The target is a tetratricopeptide repeat protein from Pseudomonadota: MDTLTHEQIKEFCQVGDGLLESGDYKAAIGQYNLAWELIPEPKNNWEAATWELTAIGDACFLGGFFISAKESLEYAMTCPDAIGNPFLHLRLGQALYERGETDRAADVLM

The starting antibody Fv, numbered sequentially along each chain: VH: EVQLQESGPSLVKPSQTLSLTCSVTGDSITSGVWSWIRKFPGNKLEYMGYIFLADFTYYHPSLKSRISITRDTSKNQYYLQLNSVTTEDTATYYCARFPLEYWGQGTSVTVSS VL: DIVLTQSPATLSVTPGDSVSLSCRASQSLLDSAHWYQQKSHESPRLLIKYAYERLSGIPSRFSGSGSGTDFTLSINSVETEDFGMYFCQQDKTDLQTFGGGTKLEIK

Predicted structure:
């Protein structure tokens, strides 16, 4: 990933983080989606994909979009360095619990 | 204010692919969850699925083998493809933004020989 | 699948009457039930989200109540513009589902 693209991704993520902190969840997801679009194909080969999908899933979770939260976080589990990431496992478990997927929530929290 | 508008053919022959376009103005489709819903004769509504991120979709289990939802962010459009249609696919098709607050006007599609 | 059962199927009323529409879910939705109005040749219009939350621009004569498996949409003093179909919907699960509808018609 070239330096300019990486810096653009970070810029969108920084804007997204600010929006997330102010509770503007739709706008935060929008910024993270822009960062996601910049990740070179195949996107799932990059550590940036894991970070972006986790950020998107976190924003979806906090905004109450548990369908999208679950889907984003599950995709993150297939990306680099996802296995054993404590935050990713916790947030996915929470999303699954909120949706009533108790057994799956317990599985990912183990 | 977000606005959605469906476009596509009103008549499709059995076994063909139904292809619909949702054109969105007033917001970018690069954010949010974007859905397709249909209403059958007799007022039964069915949620067909959504797209979230370029690579994330959710489909109704009964449609999963035949449905595809895609997008083109440069046109701010997202698309429905439904393969191998039968007369049971005759319905009014809506695009909608999650939560299903903003709906298109709907497009009537008849599947008939 | 979460099945939503609406009753009655049809309500025939005179403008000025107050009515209640019922939606019962086969499983608990917590508060994740939503209400829509659909008039002839129009798209569905979201009235109430999360059982209680009236959307901006929806008249105060519309109100929602209930939680879990029993939900009610109340219309206080029905106006002529209120006639049409009413649907409940759940999005607790990925397979979102709609009720069969209640037709509100003039008597």
């Amino acid at each position: 990933m070239d330096t300019l693209t990486h810096e653009q991704i970070k810029e969108f993520c920084q804007v997204g983080d600010g929006l997330l902190e102010s509770g503007d969840y739709k706008a935060a997801i929008g910024q993270y989606n822009l960062a996601w679009e910049l990740i070179p194909e195949p996107k799932n080969n990059w550590e940036a994909a894991t970070w972006e999908l986790t950020a998107i899933g976190d924003a979806c979770f906090l905004g109450g979009f548990f369908i999208s939260a679950k889907e984003s976080l599950e995709y993150a589990m297939t990306c680099p360095d996802a296995i054993g990431n404590p935050f990713l496992h916790l947030r996915l478990g929470q999303a699954l619990y909120e949706r009533g997927e108790t057994d799956r929530a317990a599985d990912v929290l183990m | 204010e977000v606005q959605l508008q469906e476009s596509g053919p009103s008549l499709v022959k059995p076994s063909q692919t139904l292809s619909l376009t949702c054109s969105v103005t007033g917001d970018s489709i690069t954010s949010g969850v974007w859905s397709w819903i249909r209403k059958f004769p007799g007022n039964k509504l069915e949620y067909m699925g959504y797209i979230f991120l370029a690579d994330f979709t959710y489909y109704h289990p009964s449609l999963k083998s035949r449905i595809s939802i895609t997008r083109d962010t440069s046109k701010n459009q997202y698309y429905l493809q439904l393969n191998s249609v039968t007369t049971e696919d005759t319905a009014t098709y809506y695009c909608a933004r999650f939560p299903l607050e903003y709906w298109g006007q709907g497009t009537s599609v008849t599947v008939s020989s | 699948d979460i099945v939503l059962t609406q009753s009655p199927a049809t309500l025939s009323v005179t403008p000025g009457d107050s009515v209640s529409l019922s939606c019962r879910a086969s499983q608990s939705l917590l508060d994740s039930a939503h209400w829509y109005q659909q008039k002839s040749h129009e798209s569905p219009r979201l009235l109430i989200k999360y059982a209680y939350e009236r959307l901006s621009g929806i008249p105060s004569r519309f109100s929602g109540s209930g939680s879990g498996t029993d939900f009610t949409l109340s219309i206080n003093s029905v106006e002529t513009e209120d006639f049409g179909m009413y649907f409940c919907q759940q999005d607790k699960t990925d397979l979102q589902t709609f009720g069969g509808g209640t037709k509100l018609e003039i008597k």

All structures and outcomes here were predicted by computation, and none was measured.

## Mutant 1

The changes were heavy F52S, F56K and F98Y, with light K92R. Heavy Phe52 had touched target Ile56, Cys60 and Ser68; heavy Phe56, target Leu53, Ser72 and Tyr75; and heavy Phe98, target Phe65. The light Lys92 backbone had hydrogen-bonded to target Arg99.

The mutant scored far above the start and became the current lead. In a shifted pose, heavy Ser52 hydrogen-bonded to target Glu71, and heavy Lys56 formed salt bridges with target Glu71 and Glu74, though near Lys70. Heavy Tyr98 lay against target Phe65, Ile67 and Ser68 and hydrogen-bonded to the Phe66 and Ile67 backbone. Light Arg92 bonded to the target Glu98 backbone. Polar partners probably suited this partly acidic surface, but no single change could be credited.

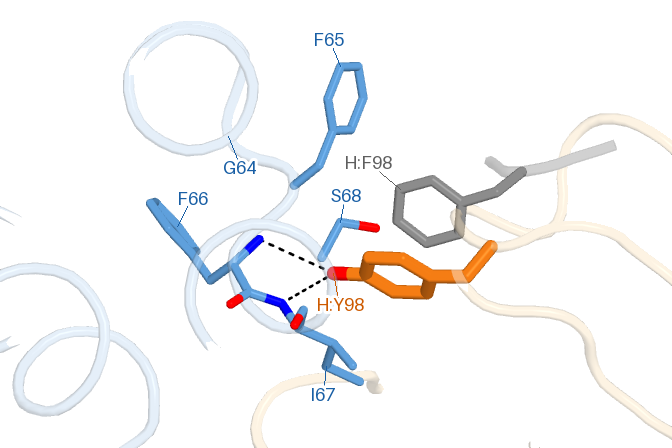
Heavy F98Y beside target Phe65 to Ser68, with the old side chain gray, the new one orange and the target blue. Each close-up shows one of several predicted models, with close polar atoms joined by dashes; the description keeps to bonds found in a majority of the models.

## Mutant 2

Heavy A54D, Y98W and P99I were combined with light D94Y. Heavy Ala54 had touched target Tyr75, and heavy Tyr98 and Pro99 had met at target Phe65. Light Asp94 had formed salt bridges with target Lys70 and Arg99.

This came out far behind in the prediction. No reliable pose emerged, so the cause remained open.

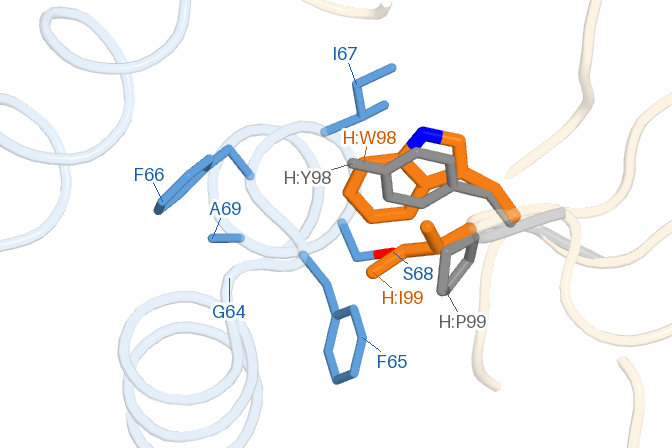
Heavy Y98W and P99I overlaid on the lead's pose near target Gly64 to Ala69.

## Mutant 3

Heavy Y98F removed the hydroxyl from the CDR-H3 tyrosine that bonded to the target Phe66 and Ile67 backbone.

It was predicted to weaken binding greatly. The ring still touched target Phe65, Ile67 and Ser68, but the backbone hydrogen bonds vanished, suggesting that the hydroxyl anchored the loop.

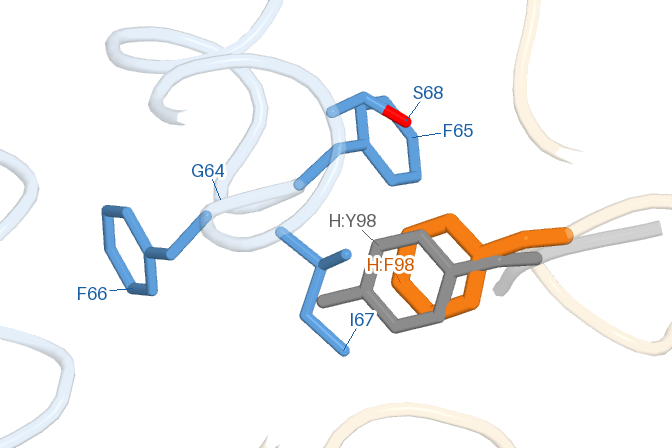
Heavy Y98F beside target Gly64 to Ser68.

## Mutant 4

Heavy P99R replaced the CDR-H3 proline resting against target Phe65.

The mutant scored far below the current lead and could not be placed with confidence. A long, charged side chain may have fitted this nonpolar spot poorly, and the loop may have needed proline's rigidity.

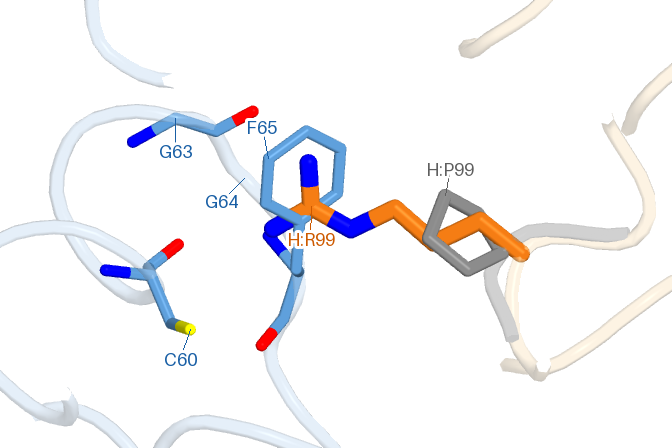
Heavy P99R overlaid on the lead's pose near target Cys60 and Gly63 to Phe65.

## Mutant 5

Heavy A54S, K56F and Y98F came with light R92K. Heavy Ala54 had touched target Tyr75, and heavy Lys56 had paired with target Glu71 and Glu74. Heavy Tyr98 and light Arg92 had bonded to target backbone.

The prediction put this far behind, without a trustworthy pose. Y98F had been costly alone, so the other changes could not be judged.

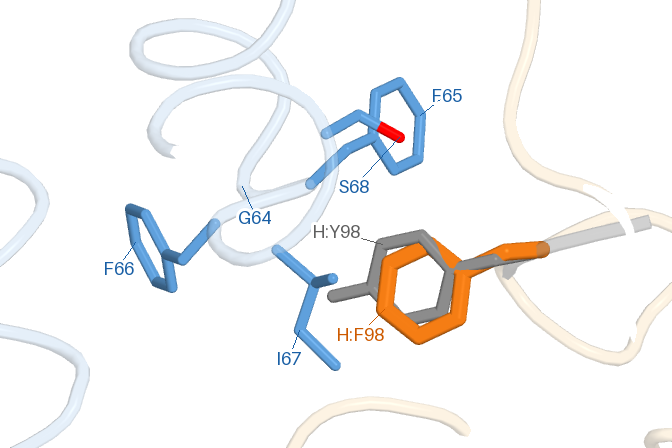
Heavy Y98F overlaid on the lead's pose near target Gly64 to Ser68.

## Mutant 6

The changes were heavy T30V, Y98Q and E101D, with light D91L. The heavy Thr30 backbone had bonded to target Trp36, heavy Tyr98 had held target Phe65 to Ser68, and heavy Glu101 had paired with target Lys26. Light Asp91 had only grazed target Ile67.

Predicted binding weakened greatly, and the placement was uncertain. Losing the tyrosine was a plausible contributor.

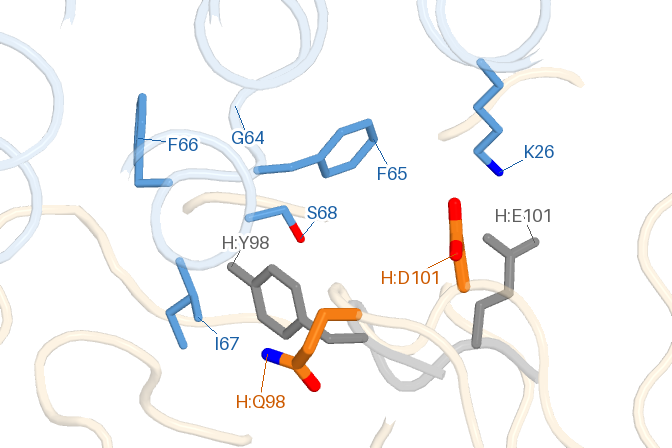
Heavy Y98Q and E101D with target Lys26 and Gly64 to Ser68.

## Mutant 7

Heavy V33Q altered a CDR-H1 valine nestled against target Ile67, Ser68 and Glu71.

It scored far below the current lead, with no dependable pose. Glutamine was probably too long and polar for the space.

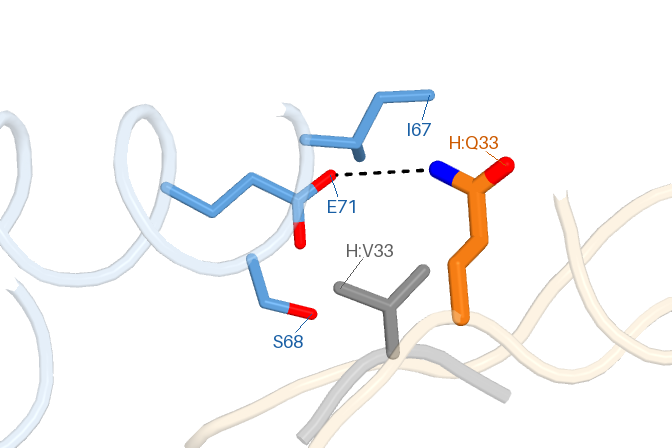
Heavy V33Q beside target Ile67, Ser68 and Glu71.

## Mutant 8

Heavy T30L changed the CDR-H1 residue whose backbone hydrogen-bonded to target Trp36.

The mutant came out behind in the prediction. Leucine touched target Glu37, but the Trp36 bond was lost, as was the contact between heavy Ser31 and target Asn33. The larger side chain may have displaced the loop.

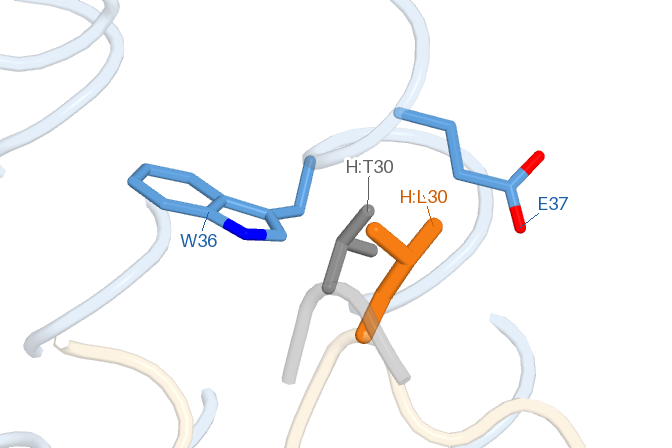
Heavy T30L beside target Trp36 and Glu37.

## Mutant 9

Light Y50R replaced a CDR-L2 tyrosine that touched target Gly64 and hydrogen-bonded to its backbone.

This was predicted to strengthen binding greatly, and it became the current lead. Arginine lay against target Gly64 and Phe66, perhaps benefiting from a cation–aromatic interaction. The gain came despite losing both the Gly64 hydrogen bond and the one from heavy Ser28 to target Glu37.

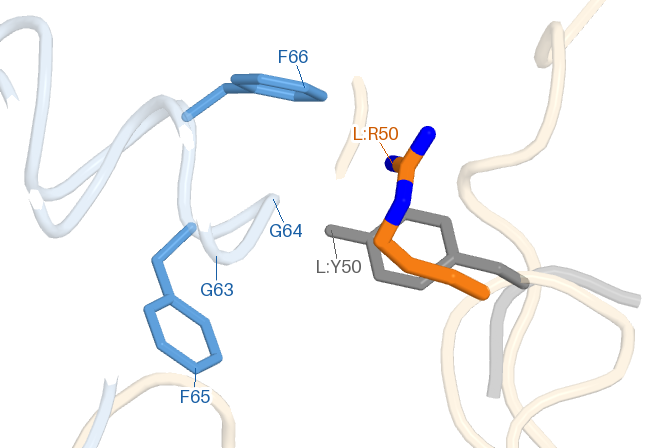
Light Y50R beside target Gly63 to Phe66.

## Mutant 10

Heavy S28N enlarged a CDR-H1 serine touching target Glu37.

It scored about level with the current lead and was not carried forward. Asparagine kept the contact, so either small polar residue seemed acceptable.

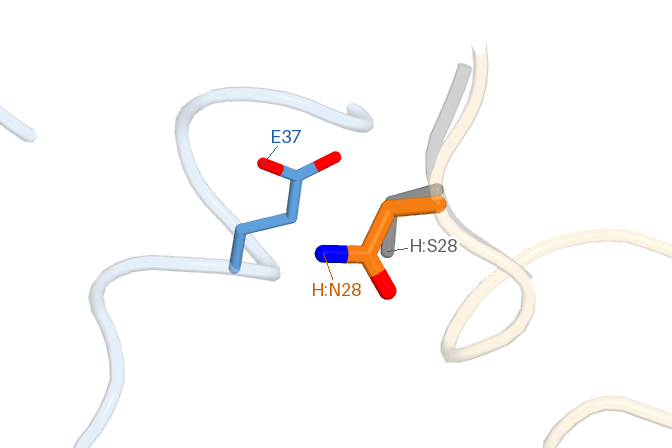
Heavy S28N beside target Glu37.

## Mutant 11

Heavy S28N and K56Y were combined with light L30I and D94Q. Heavy Ser28 and light Leu30 had touched target Glu37 and Glu98, respectively. Heavy Lys56 had paired with target Glu74, and light Asp94 with target Lys70 and Arg99.

The mutant fell far behind in the prediction and adopted a different pose. Heavy Tyr56 met target Lys26 and Gly30, light Gln94 met target Leu34, and the other new residues made no consistent contact. The lost salt bridges may have been holding the earlier orientation.

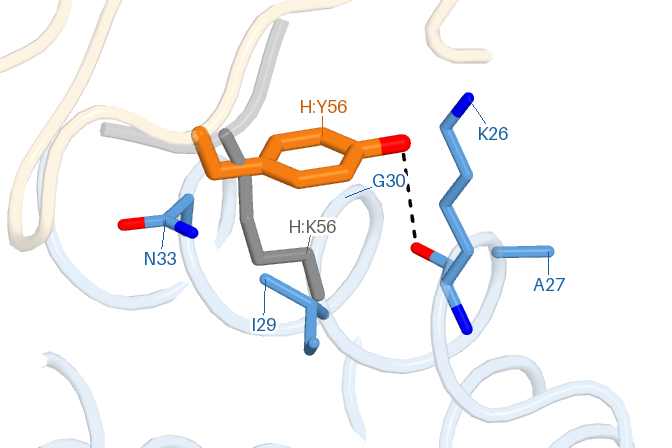
Heavy K56Y near target Lys26, Ile29, Gly30 and Asn33, with the old binder overlaid on the mutant's pose.

## Mutant 12

Heavy P99V put valine in place of the proline beside target Phe65.

It scored below the current lead. Valine kept the Phe65 contact, so contacts did not explain the drop. Proline's restraint on the loop may have mattered, which would also fit the arginine result.

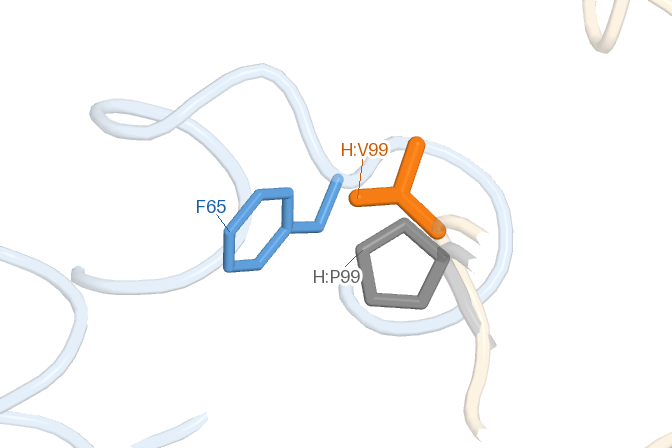
Heavy P99V beside target Phe65.

## Mutant 13

Heavy L53I, P99I and E101P came with light T93S. Heavy Leu53 had touched target Glu71, heavy Pro99 had touched target Phe65, and heavy Glu101 had paired with target Lys26. Light Thr93 had brushed target Ile67 and Arg99.

The set was predicted to weaken binding. Heavy Ile53 reached target Trp36, Leu53 and Tyr75, and heavy Ile99 touched target Ile29, Phe65 and Ser68. However, the salt bridge disappeared, and heavy Arg97 sat near the like-charged target Lys26. The added nonpolar contact apparently did not compensate.

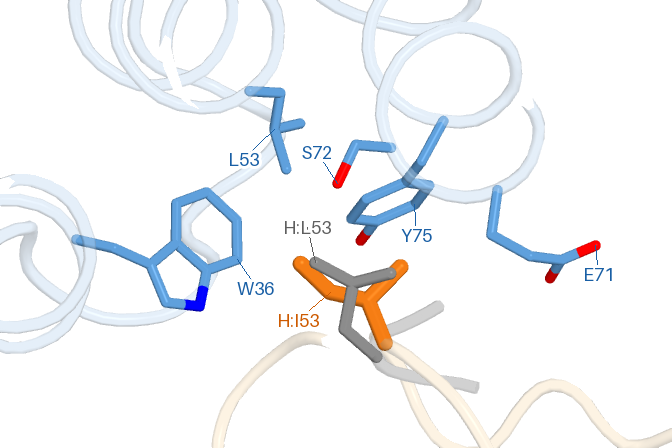
Heavy L53I among target Trp36, Leu53, Glu71, Ser72 and Tyr75.

## Mutant 14

The changes were heavy T30Y, Y50N and L53G, with light R92W. Heavy Thr30 had bonded to target Trp36, heavy Tyr50 to target Lys70 and Glu71, and light Arg92 to target Glu98 and Arg99. Heavy Leu53 had touched target Glu71.

The mutant scored far below the current lead. With no credible pose, the loss could not be traced to any one change.

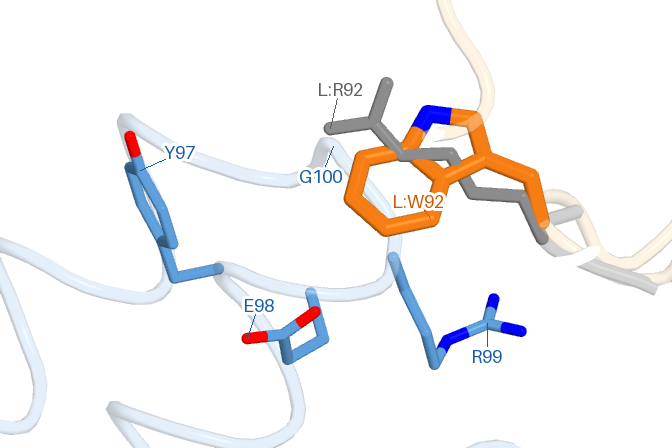
Light R92W overlaid on the lead's pose near target Tyr97 to Gly100.

## Mutant 15

Heavy S52A was combined with light L30V, R50K and D94N. Heavy Ser52 had hydrogen-bonded to target Glu71. Light Leu30 had touched target Glu98, light Arg50 had touched target Gly64 and Phe66, and light Asp94 had paired with target Lys70 and Arg99.

This came out far behind in the prediction. Heavy Ala52 lost the hydrogen bond, light Val30 lost steady contact, and light Lys50 only skimmed target Phe66. Light Asn94 hydrogen-bonded to target Arg99 but could not form salt bridges. These losses probably added up.

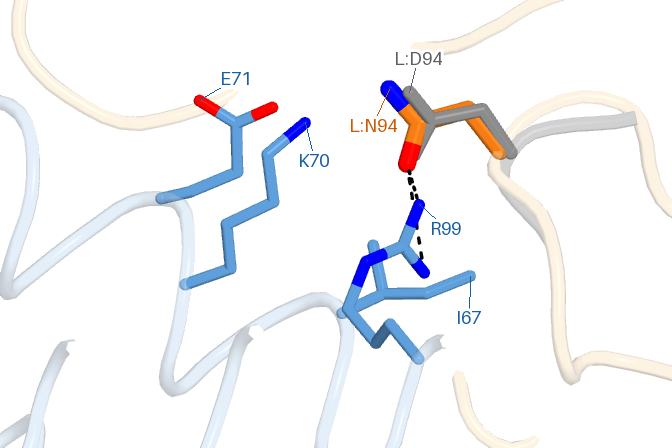
Light D94N beside target Ile67, Lys70, Glu71 and Arg99.

## Mutant 16

Light D94W replaced the CDR-L3 aspartate that bridged target Lys70 and Arg99.

Binding was predicted to weaken greatly. Tryptophan rested against target Arg99, but the salt bridges were gone, along with the bond from heavy Tyr50 to target Lys70. This site likely needed a negative charge, consistent with every mutant that removed it.

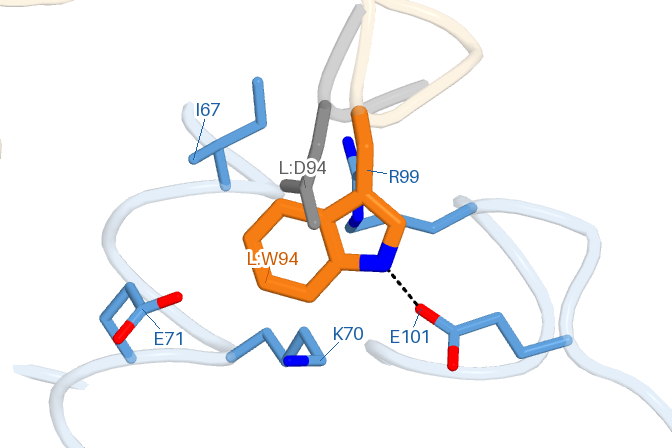
Light D94W beside target Ile67, Lys70, Glu71, Arg99 and Glu101.

## What the predictions favored

Mutant 9 was the best overall, scoring far above the start with a confidently predicted interface. It carried heavy F52S, F56K and F98Y, and light Y50R and K92R: VH: EVQLQESGPSLVKPSQTLSLTCSVTGDSITSGVWSWIRKFPGNKLEYMGYISLADKTYYHPSLKSRISITRDTSKNQYYLQLNSVTTEDTATYYCARYPLEYWGQGTSVTVSS VL: DIVLTQSPATLSVTPGDSVSLSCRASQSLLDSAHWYQQKSHESPRLLIKRAYERLSGIPSRFSGSGSGTDFTLSINSVETEDFGMYFCQQDRTDLQTFGGGTKLEIK

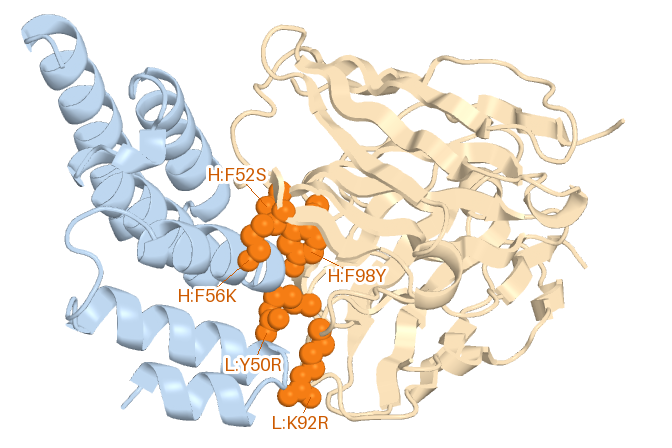
The final complex, with the target pale blue, the binder pale orange and the changed side chains as orange spheres.

The predictions favored a close fit around target Gly64 to Ser68: tyrosine at heavy 98 for backbone hydrogen bonds, proline at heavy 99, compact valine at heavy 33, and arginine at light 50 against target Phe66. They also favored aspartate at light 94 facing target Lys70 and Arg99, and threonine over leucine at heavy 30.

Other contacts were supported only by grouped changes. Heavy Tyr50 and Ser52 bonded to target Glu71, heavy Lys56 paired with target Glu74, heavy Glu101 paired with target Lys26, and light Arg92 bonded to the target Glu98 backbone.

The predictions disfavored removing the heavy Tyr98 hydroxyl, replacing heavy Pro99, enlarging heavy 30 or 33, and trading salt bridges for nonpolar bulk.